# Side-chain substitutions in a minibinder against L-fuculose phosphate aldolase

The starting design was a 72-residue minibinder that laid two helices against its target, L-fuculose phosphate aldolase from Thermococci. All structures and binding changes described here were predicted by computation, and none was observed experimentally.

Target sequence: MRTAKAQLVKYSRKAHERGLTAAFGGNLSIRVGDLVFIKATGSVMDEMTPEQVAVVALDGRQISGVKPSSEYRLHLAVYRERPDVKAIAHLHPPYSIVASALLTGELPILTPEAEIYLGKIPIAPFRPAGTEELAEVVAEKIREADAVLMERHGIVTVGRSLREAFYKAELVEESAKLWYLSRK

Starting design: MSREELERRKLEEQAETLVISIGEAIEDIGSVIEEYESGEINLKQFKILLTNYLKFIRETAAQLKEVLRKLS

A model of the two together, with the target as the first chain:
Amino acid sequence: MRTAKAQLVKYSRKAHERGLTAAFGGNLSIRVGDLVFIKATGSVMDEMTPEQVAVVALDGRQISGVKPSSEYRLHLAVYRERPDVKAIAHLHPPYSIVASALLTGELPILTPEAEIYLGKIPIAPFRPAGTEELAEVVAEKIREADAVLMERHGIVTVGRSLREAFYKAELVEESAKLWYLSRK
Amino acid sequence: MSREELERRKLEEQAETLVISIGEAIEDIGSVIEEYESGEINLKQFKILLTNYLKFIRETAAQLKEVLRKLS
């Protein structure tokens, strides 16, 4: 478990450093077979430790004594929908949140790199955080996308590794920033 | 960079990621054995973790094989 926990710590701190989330916002996960390694409830992204990693089965059973993030249902729903996905980043980047409030449908992509790595970036309708309703609408959008904006909330990106999911999150925020700047 | 070059770069990066992930999973199996031997985890947890790391390696190797086919 050492490398999986180390990656969660590394990218959680990196997400905060890069302005992709605030102190209490966001949660990352890694899938290992039918197990999900996810940020613990009440942990802070900038100060995360390996002991603040929960282990939950895809069926919802808690394997570890550490309780998972209140948003773990979102991660489980995405993994069930996408068997090829090994990591998820759920973050609160500001340009992406603004775009999710001002647009409907999807975020326009302005660069070839974002197009190749992300494809389309659909926008899921608003649902309250931590609910099954939110998990459902995100899972529906992730069927045919690797990135989803969540109306007035944040983003979800998926990858074969946490590094890939994180890189896609950076591309989403860059795409949202470029879209915002192109409006003027 | 052309679209074709970007697609190839994406596939090459995916292959590298999958190889690294297999290596990390093998290292993590080592740490799971250490945790069991030290009593940090019980036999039930040890079996669950080891079973899922083996599943992960199998799935990841299959994905790598697919990526390599697309590169050829």

The binder's first helix began against the target's P112–Y117 segment, passed R160 and S161, and reached the target's N-terminus. There, binder D28 and S31 hydrogen-bonded to exposed backbone. The second helix covered the target's V32, L35 and F37 and the loop containing G33 and D34, then continued toward D84 and K86. This design served as the first running best.

## 1. E7→I and Y53→W

The design combining E7→I and Y53→W ranked higher than the start. In the first helix, isoleucine kept the glutamate's contact with target I116, offering a nonpolar partner in place of a charged one. In the second, tyrosine had lain against target M1, V32 and F37, whereas tryptophan met A4 and V32. Binder E59 and Q63 gained contacts with target K86 and R160, while some near the target's N-terminus were lost. Either substitution could have supplied the benefit, and both were carried forward.

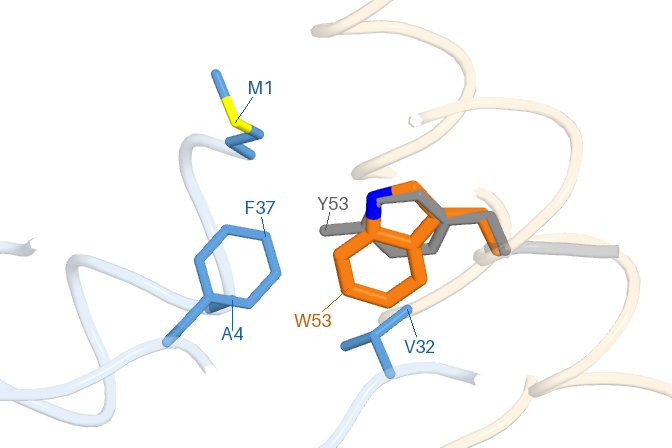
Y53→W beside target M1, A4, V32 and F37, with the old side chain in gray, the new one in orange and target residues in blue. Only one of the repeated predictions is pictured each time, with dashes for its possible hydrogen bonds; only those that persist from model to model count as bonds in the text.

## 2. K10→V

K10→V left the ranking about where it was. The lysine had rested against target I116 and Y117 and hydrogen-bonded to the I116 backbone, while valine touched only Y117. That bond apparently contributed little, and the running best was retained.

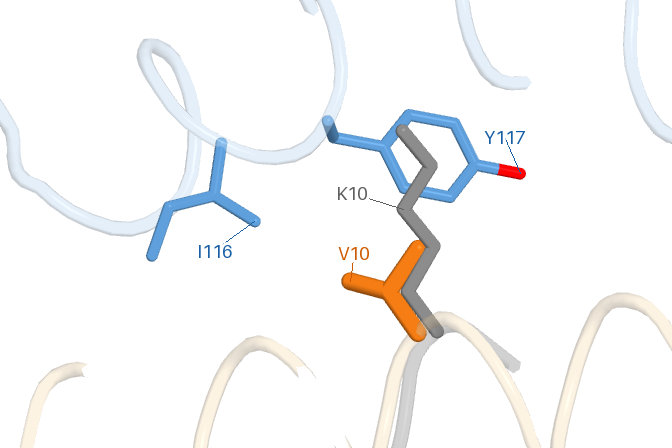
K10→V with target I116 and Y117.

## 3. S31→G and E35→L

Together, S31→G and E35→L were strongly disfavored by the calculation, which could no longer place the binder reliably. Serine had hydrogen-bonded to the backbone of target M1 and R2, whereas the glutamate had only grazed M1. Glycine lacks the hydroxyl and also tends to destabilize helices, making it the likelier cause, though it was not tested separately.

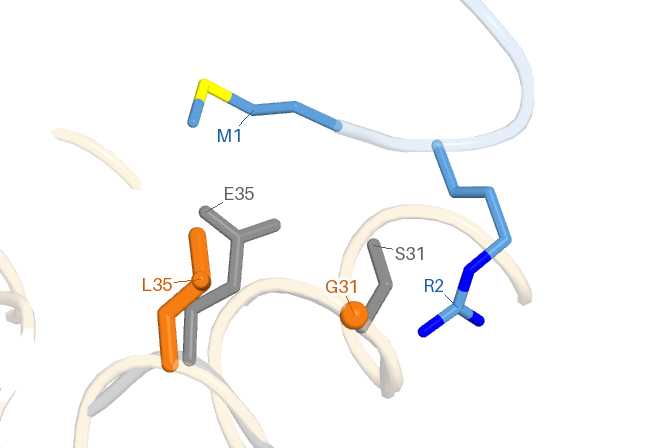
S31→G and E35→L laid onto the earlier design's pose, with target M1 and R2.

## 4. L49→F

L49→F was predicted to improve binding. Leucine at this second-helix position had reached only target M1, but phenylalanine also met target L35 and I63. The larger ring probably covered this hydrophobic patch more completely. With the gain traceable to a single substitution, this design became the running best.

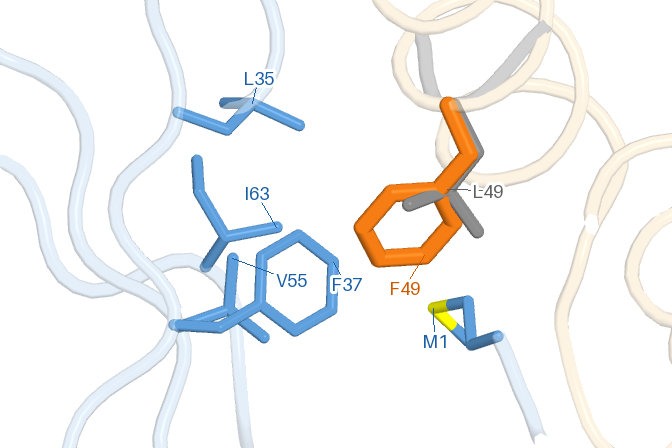
L49→F among target M1, L35, F37, V55 and I63.

## 5. R3→K, N52→F and W53→F

A design carrying R3→K, N52→F and W53→F came out far behind in the prediction. Lysine did not maintain the arginine's contact with target I116. Binder F52 lost the asparagine's hydrogen bond to the target D34 backbone and lay against D34, L35 and A57. F53 kept target M1 and V32 but exchanged A4 and F37 for L35. The binder shifted, gaining contacts near the target's N-terminus while its L6 and I7 left I116. Bulk at position 52 may have forced the movement, but the three effects could not be separated.

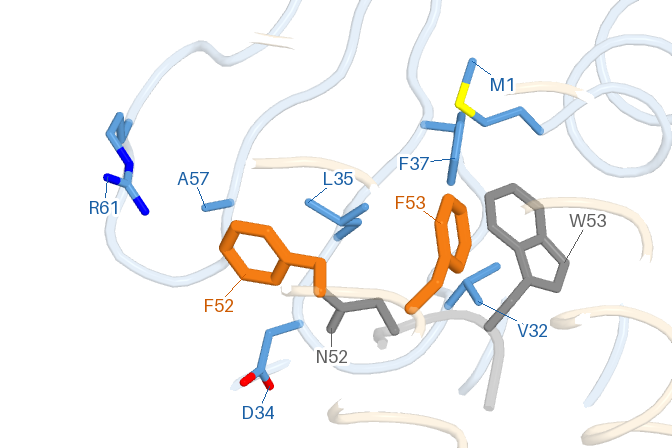
N52→F and W53→F with target M1, V32, D34, L35, F37, A57 and R61.

## 6. S21→G

The calculation was essentially indifferent to S21→G. Serine, midway along the first helix, had merely brushed target S161, and glycine made no lasting contact. The position appeared peripheral, and the substitution was not kept.

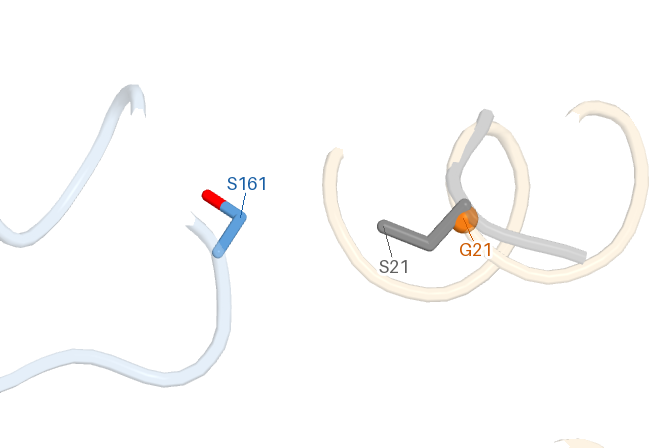
S21→G near target S161.

## 7. L6→E and F49→N

Pairing L6→E with F49→N was predicted to impair binding severely, and no dependable arrangement of the complex emerged. Leucine had rested on target P112 and I116, and phenylalanine on target M1, L35 and I63. Polar groups are costly to bury against such surfaces, so the pair plausibly weakened two separate hydrophobic anchors at once.

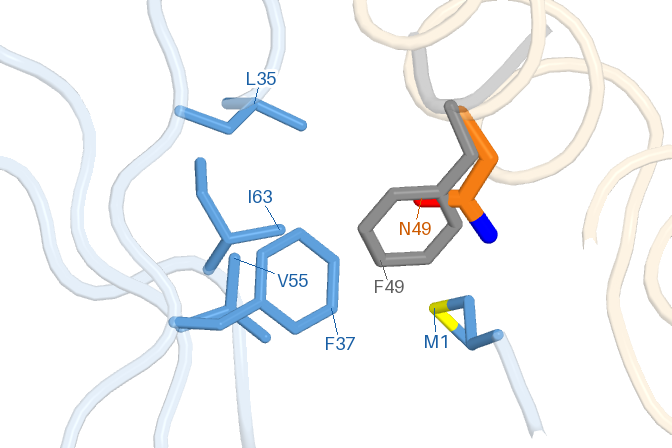
F49→N laid onto the earlier design's pose, with target M1, L35, F37, V55 and I63.

## 8. V67→T

With V67→T, the design ranked about level with the running best. Valine, late in the second helix, had made only glancing contact with target R160. The similarly sized threonine found no consistent partner for its hydroxyl, and the running best stood.

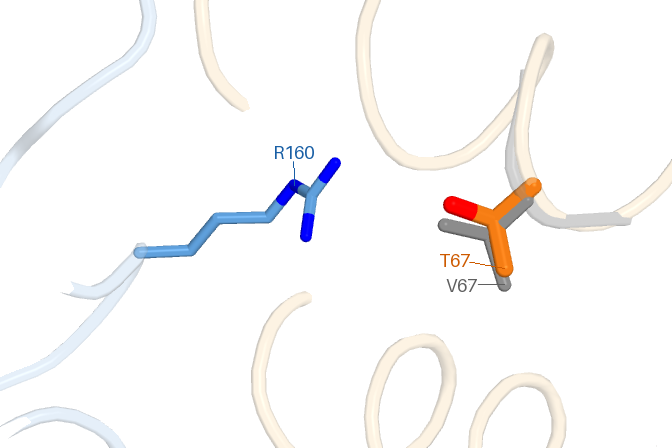
V67→T near target R160.

## 9. Q14→G, E59→K and Q63→Y

The combination of Q14→G, E59→K and Q63→Y ranked much lower, and its position on the target was uncertain. Binder Q14 had hydrogen-bonded to target R160 and E164. E59 had formed salt bridges with target R31 and K86, and Q63 had bonded to the target D84 backbone and touched R160. Removing a polar side chain, reversing a charge and adding a bulky ring could each have disturbed this network.

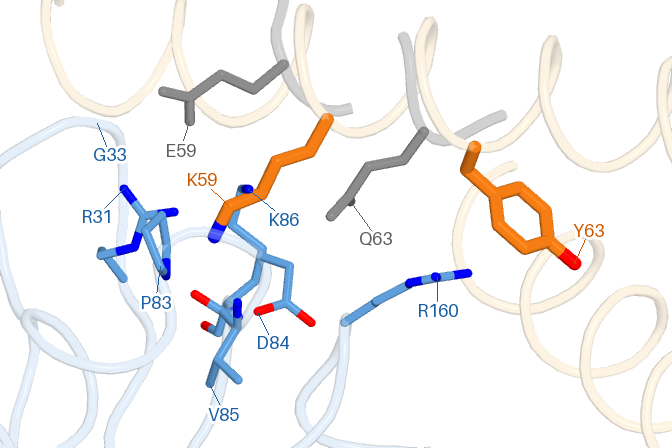
E59→K and Q63→Y laid onto the earlier design's pose, with target R31, G33, P83, D84, V85, K86 and R160.

## 10. N52→V

On its own, N52→V was heavily disfavored. Asparagine had fitted against target V32, G33 and L35 while hydrogen-bonding to the D34 backbone. Valine retained only V32 and L35, and nearby binder residues I48 and F49 lost their contacts with target L35 and I63, respectively. Since phenylalanine had also forfeited the hydrogen bond in design 5, this loop seemed to need a compact polar partner.

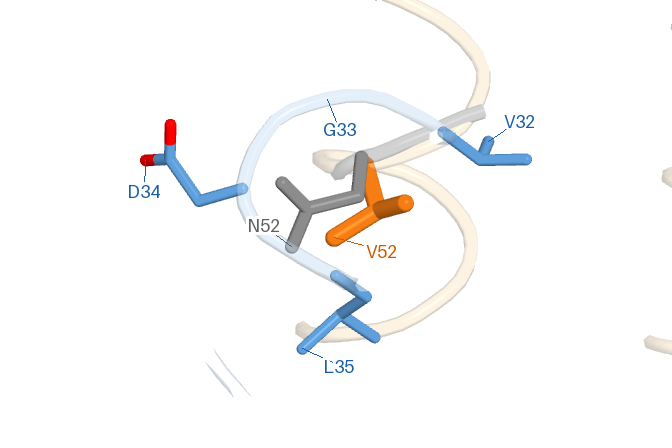
N52→V with target V32, G33, D34 and L35.

## 11. T17→S and W53→K

T17→S with W53→K fell well behind in the prediction. Like threonine, serine only skimmed target S161 and R163. In the running best, tryptophan had spanned target M1, A4, V32 and F37, of which lysine reached only V32. Binder D28 and S31 also lost hydrogen bonds to the target's N-terminal backbone. Replacing a broad ring with a flexible, charged chain was the more likely source of the loss.

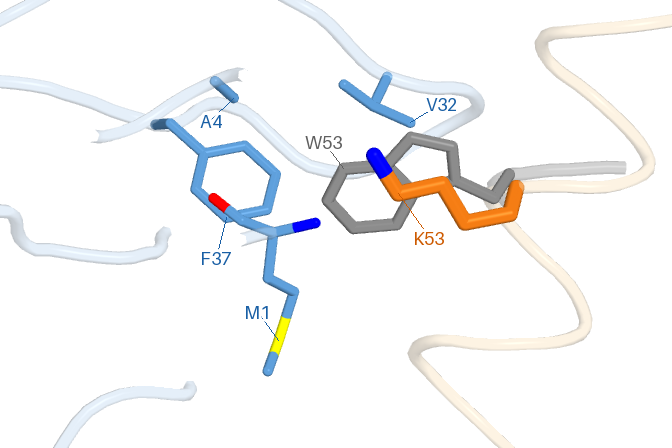
W53→K among target M1, A4, V32 and F37.

## 12. L6→A and L18→M

The design with L6→A and L18→M ranked lower than the running best. Alanine scarcely reached target I116 and gave up the leucine's contact with P112, while methionine lay against target R160 as its predecessor had. Reduced hydrophobic cover at position 6 would fit both this result and design 7, although binder E59 and Q63 also lost contacts with target K86 and R160.

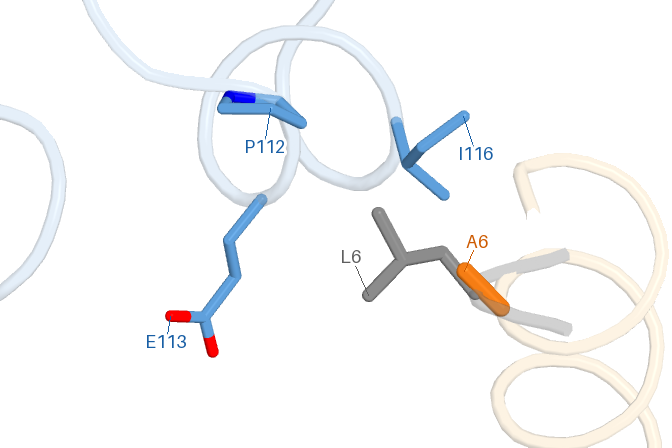
L6→A with target P112, E113 and I116.

## 13. Q14→K

Q14→K was predicted to impair binding. Glutamine can both donate and accept hydrogen bonds, and it had engaged target R160 and E164 together. Lysine kept neither bond and brought its positive charge close to R160. Lost bonding and repulsion probably outweighed a salt bridge gained elsewhere, between binder R3 and target E115.

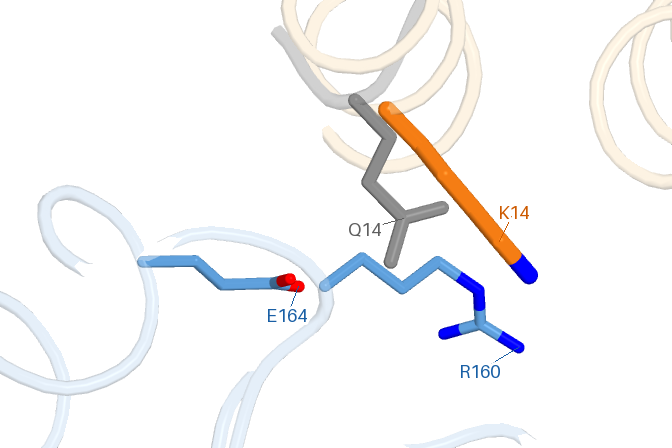
Q14→K with target R160 and E164.

## 14. E13→N, E24→V and D28→A

Introducing E13→N, E24→V and D28→A put the design far behind, without a credible predicted complex. Binder E13 had hydrogen-bonded to target Y117, and E24 had touched target T3. D28 had bonded to the T3 side chain and the backbone of target R2, T3 and A4. Aspartate is well suited to capping the free amides at the start of a helix, which alanine cannot do. That loss may have dominated, but it was not isolated.

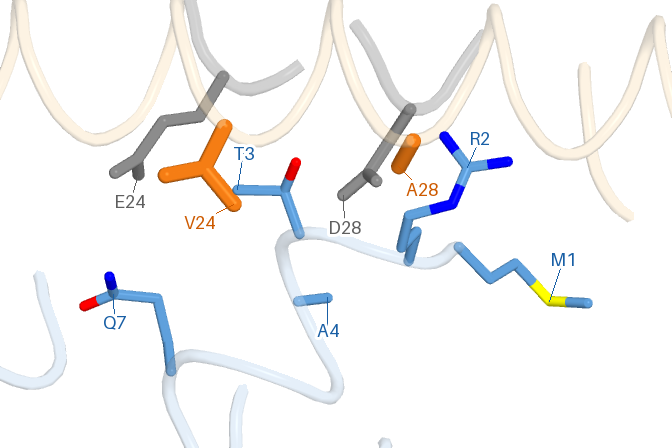
D28→A and E24→V laid onto the earlier design's pose, with target M1, R2, T3, A4 and Q7.

## 15. L18→M and W53→R

The calculation strongly disfavored L18→M with W53→R and left the binder's placement unresolved. Leucine had contacted target R160, and tryptophan the nonpolar surface around target V32 and F37. Because methionine had preserved its contact in design 12, suspicion fell mainly on arginine, which, like lysine in design 11, brought charge to a hydrophobic site.

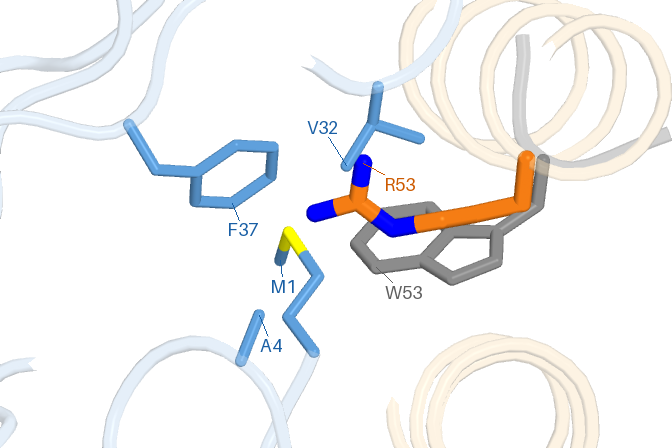
W53→R laid onto the earlier design's pose, with target M1, A4, V32 and F37.

## 16. L18→N, G30→A and V67→T

The design bearing L18→N, G30→A and V67→T came out ahead in the prediction. Asparagine replaced the leucine's nonpolar contact with a hydrogen bond to target R160, and threonine now bonded to the same arginine. Binder Q14 and T17 also settled against it, while E59 lost contact with target K86. Alanine, like glycine, had no persistent target contact but may have steadied the first helix. V67→T had been neutral alone, so the gain apparently required at least one of its companions. All three substitutions passed into the new running best.

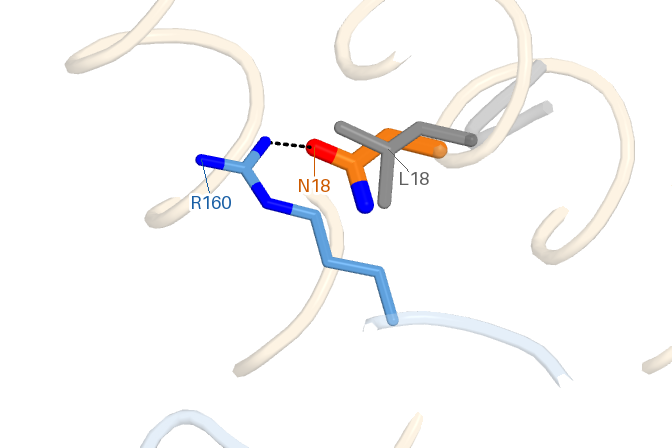
L18→N with target R160.

## 17. F56→L

F56→L made no appreciable difference to predicted binding. Leucine preserved the phenylalanine's contacts with target V32 and K86, and binder E59 regained a salt bridge to K86. An aromatic ring seemed unnecessary here, but the running best kept phenylalanine.

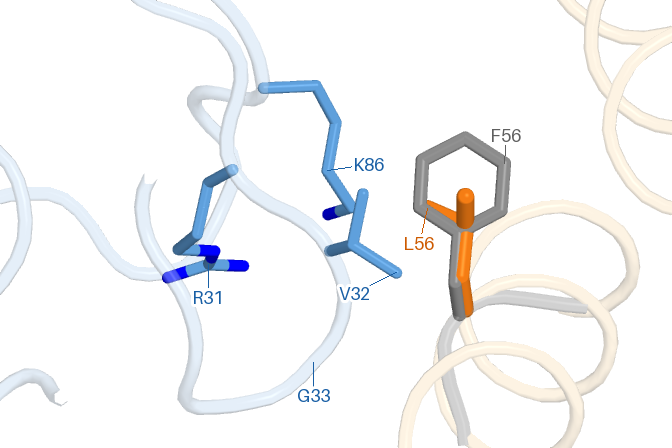
F56→L with target R31, V32, G33 and K86.

## 18. R9→Q, A15→L and E59→K

The set R9→Q, A15→L and E59→K ranked lower. Glutamine kept the arginine's hydrogen bond to target Y117 but lost its salt bridge to E113. Position 15 had no stable target contact with either side chain. Lysine traded the glutamate's salt bridge with target R31 for a hydrogen bond to the P83 backbone. Binder N18 also lost its bond to target R160, which now lay near the like charge of binder K70. Poorer charge matching offered a plausible explanation, though no single substitution could be blamed.

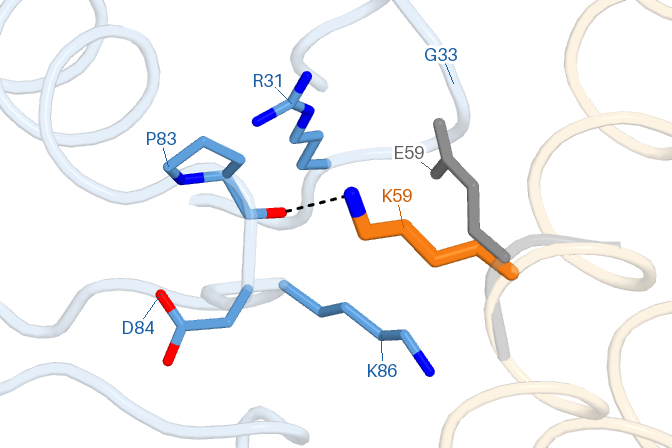
E59→K with target R31, G33, P83, D84 and K86.

## The final design and the target's preferences

Design 16 was the best overall. It carried E7→I, L18→N, G30→A, L49→F, Y53→W and V67→T, ranked far higher than the start, and had a confidently predicted interface.

Final design: MSREELIRRKLEEQAETNVISIGEAIEDIASVIEEYESGEINLKQFKIFLTNWLKFIRETAAQLKETLRKLS

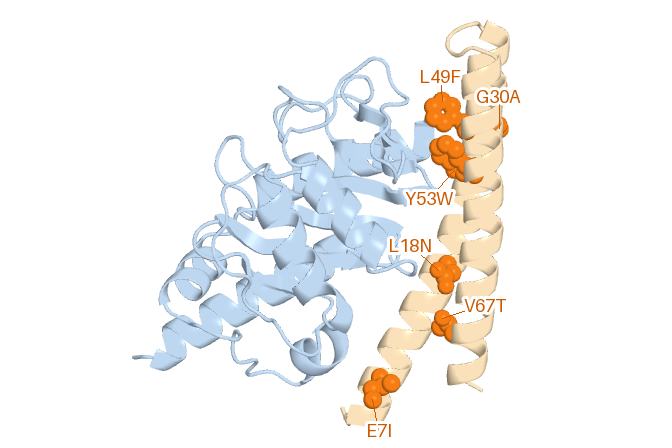
The final complex, with the target in pale blue, the binder in pale orange and side chains that differ from the start as orange spheres.

The predictions favored hydrophobic anchors on both binder helices. F49 covered target M1, L35 and I63, and W53 covered target M1, V32 and F37, while binder L6 and I7 lay against target I116. Of these, only F49 was supported by a single substitution. Binder position 56 accepted either leucine or phenylalanine, and positions 10 and 21 tolerated smaller residues.

Where the target exposed backbone, the calculation favored compact polar side chains. The clearest case was binder N52 at the D34 loop, with less direct evidence for D28 and S31 at the target's N-terminus. Around target R160 it favored neutral hydrogen-bonding partners, namely Q14 and, within a combined change, N18 and T67. The preferred designs also kept binder R9 opposite target E113 and binder E59 opposite target R31.

The predictions argued against a hydrophobic residue at binder position 52 and a positive charge at 14. On the evidence of combined substitutions, they also disfavored positive charge at 53 or 59, small or polar replacements at 6 and 49, and removal of the hydrogen-bonding groups at 28 and 31.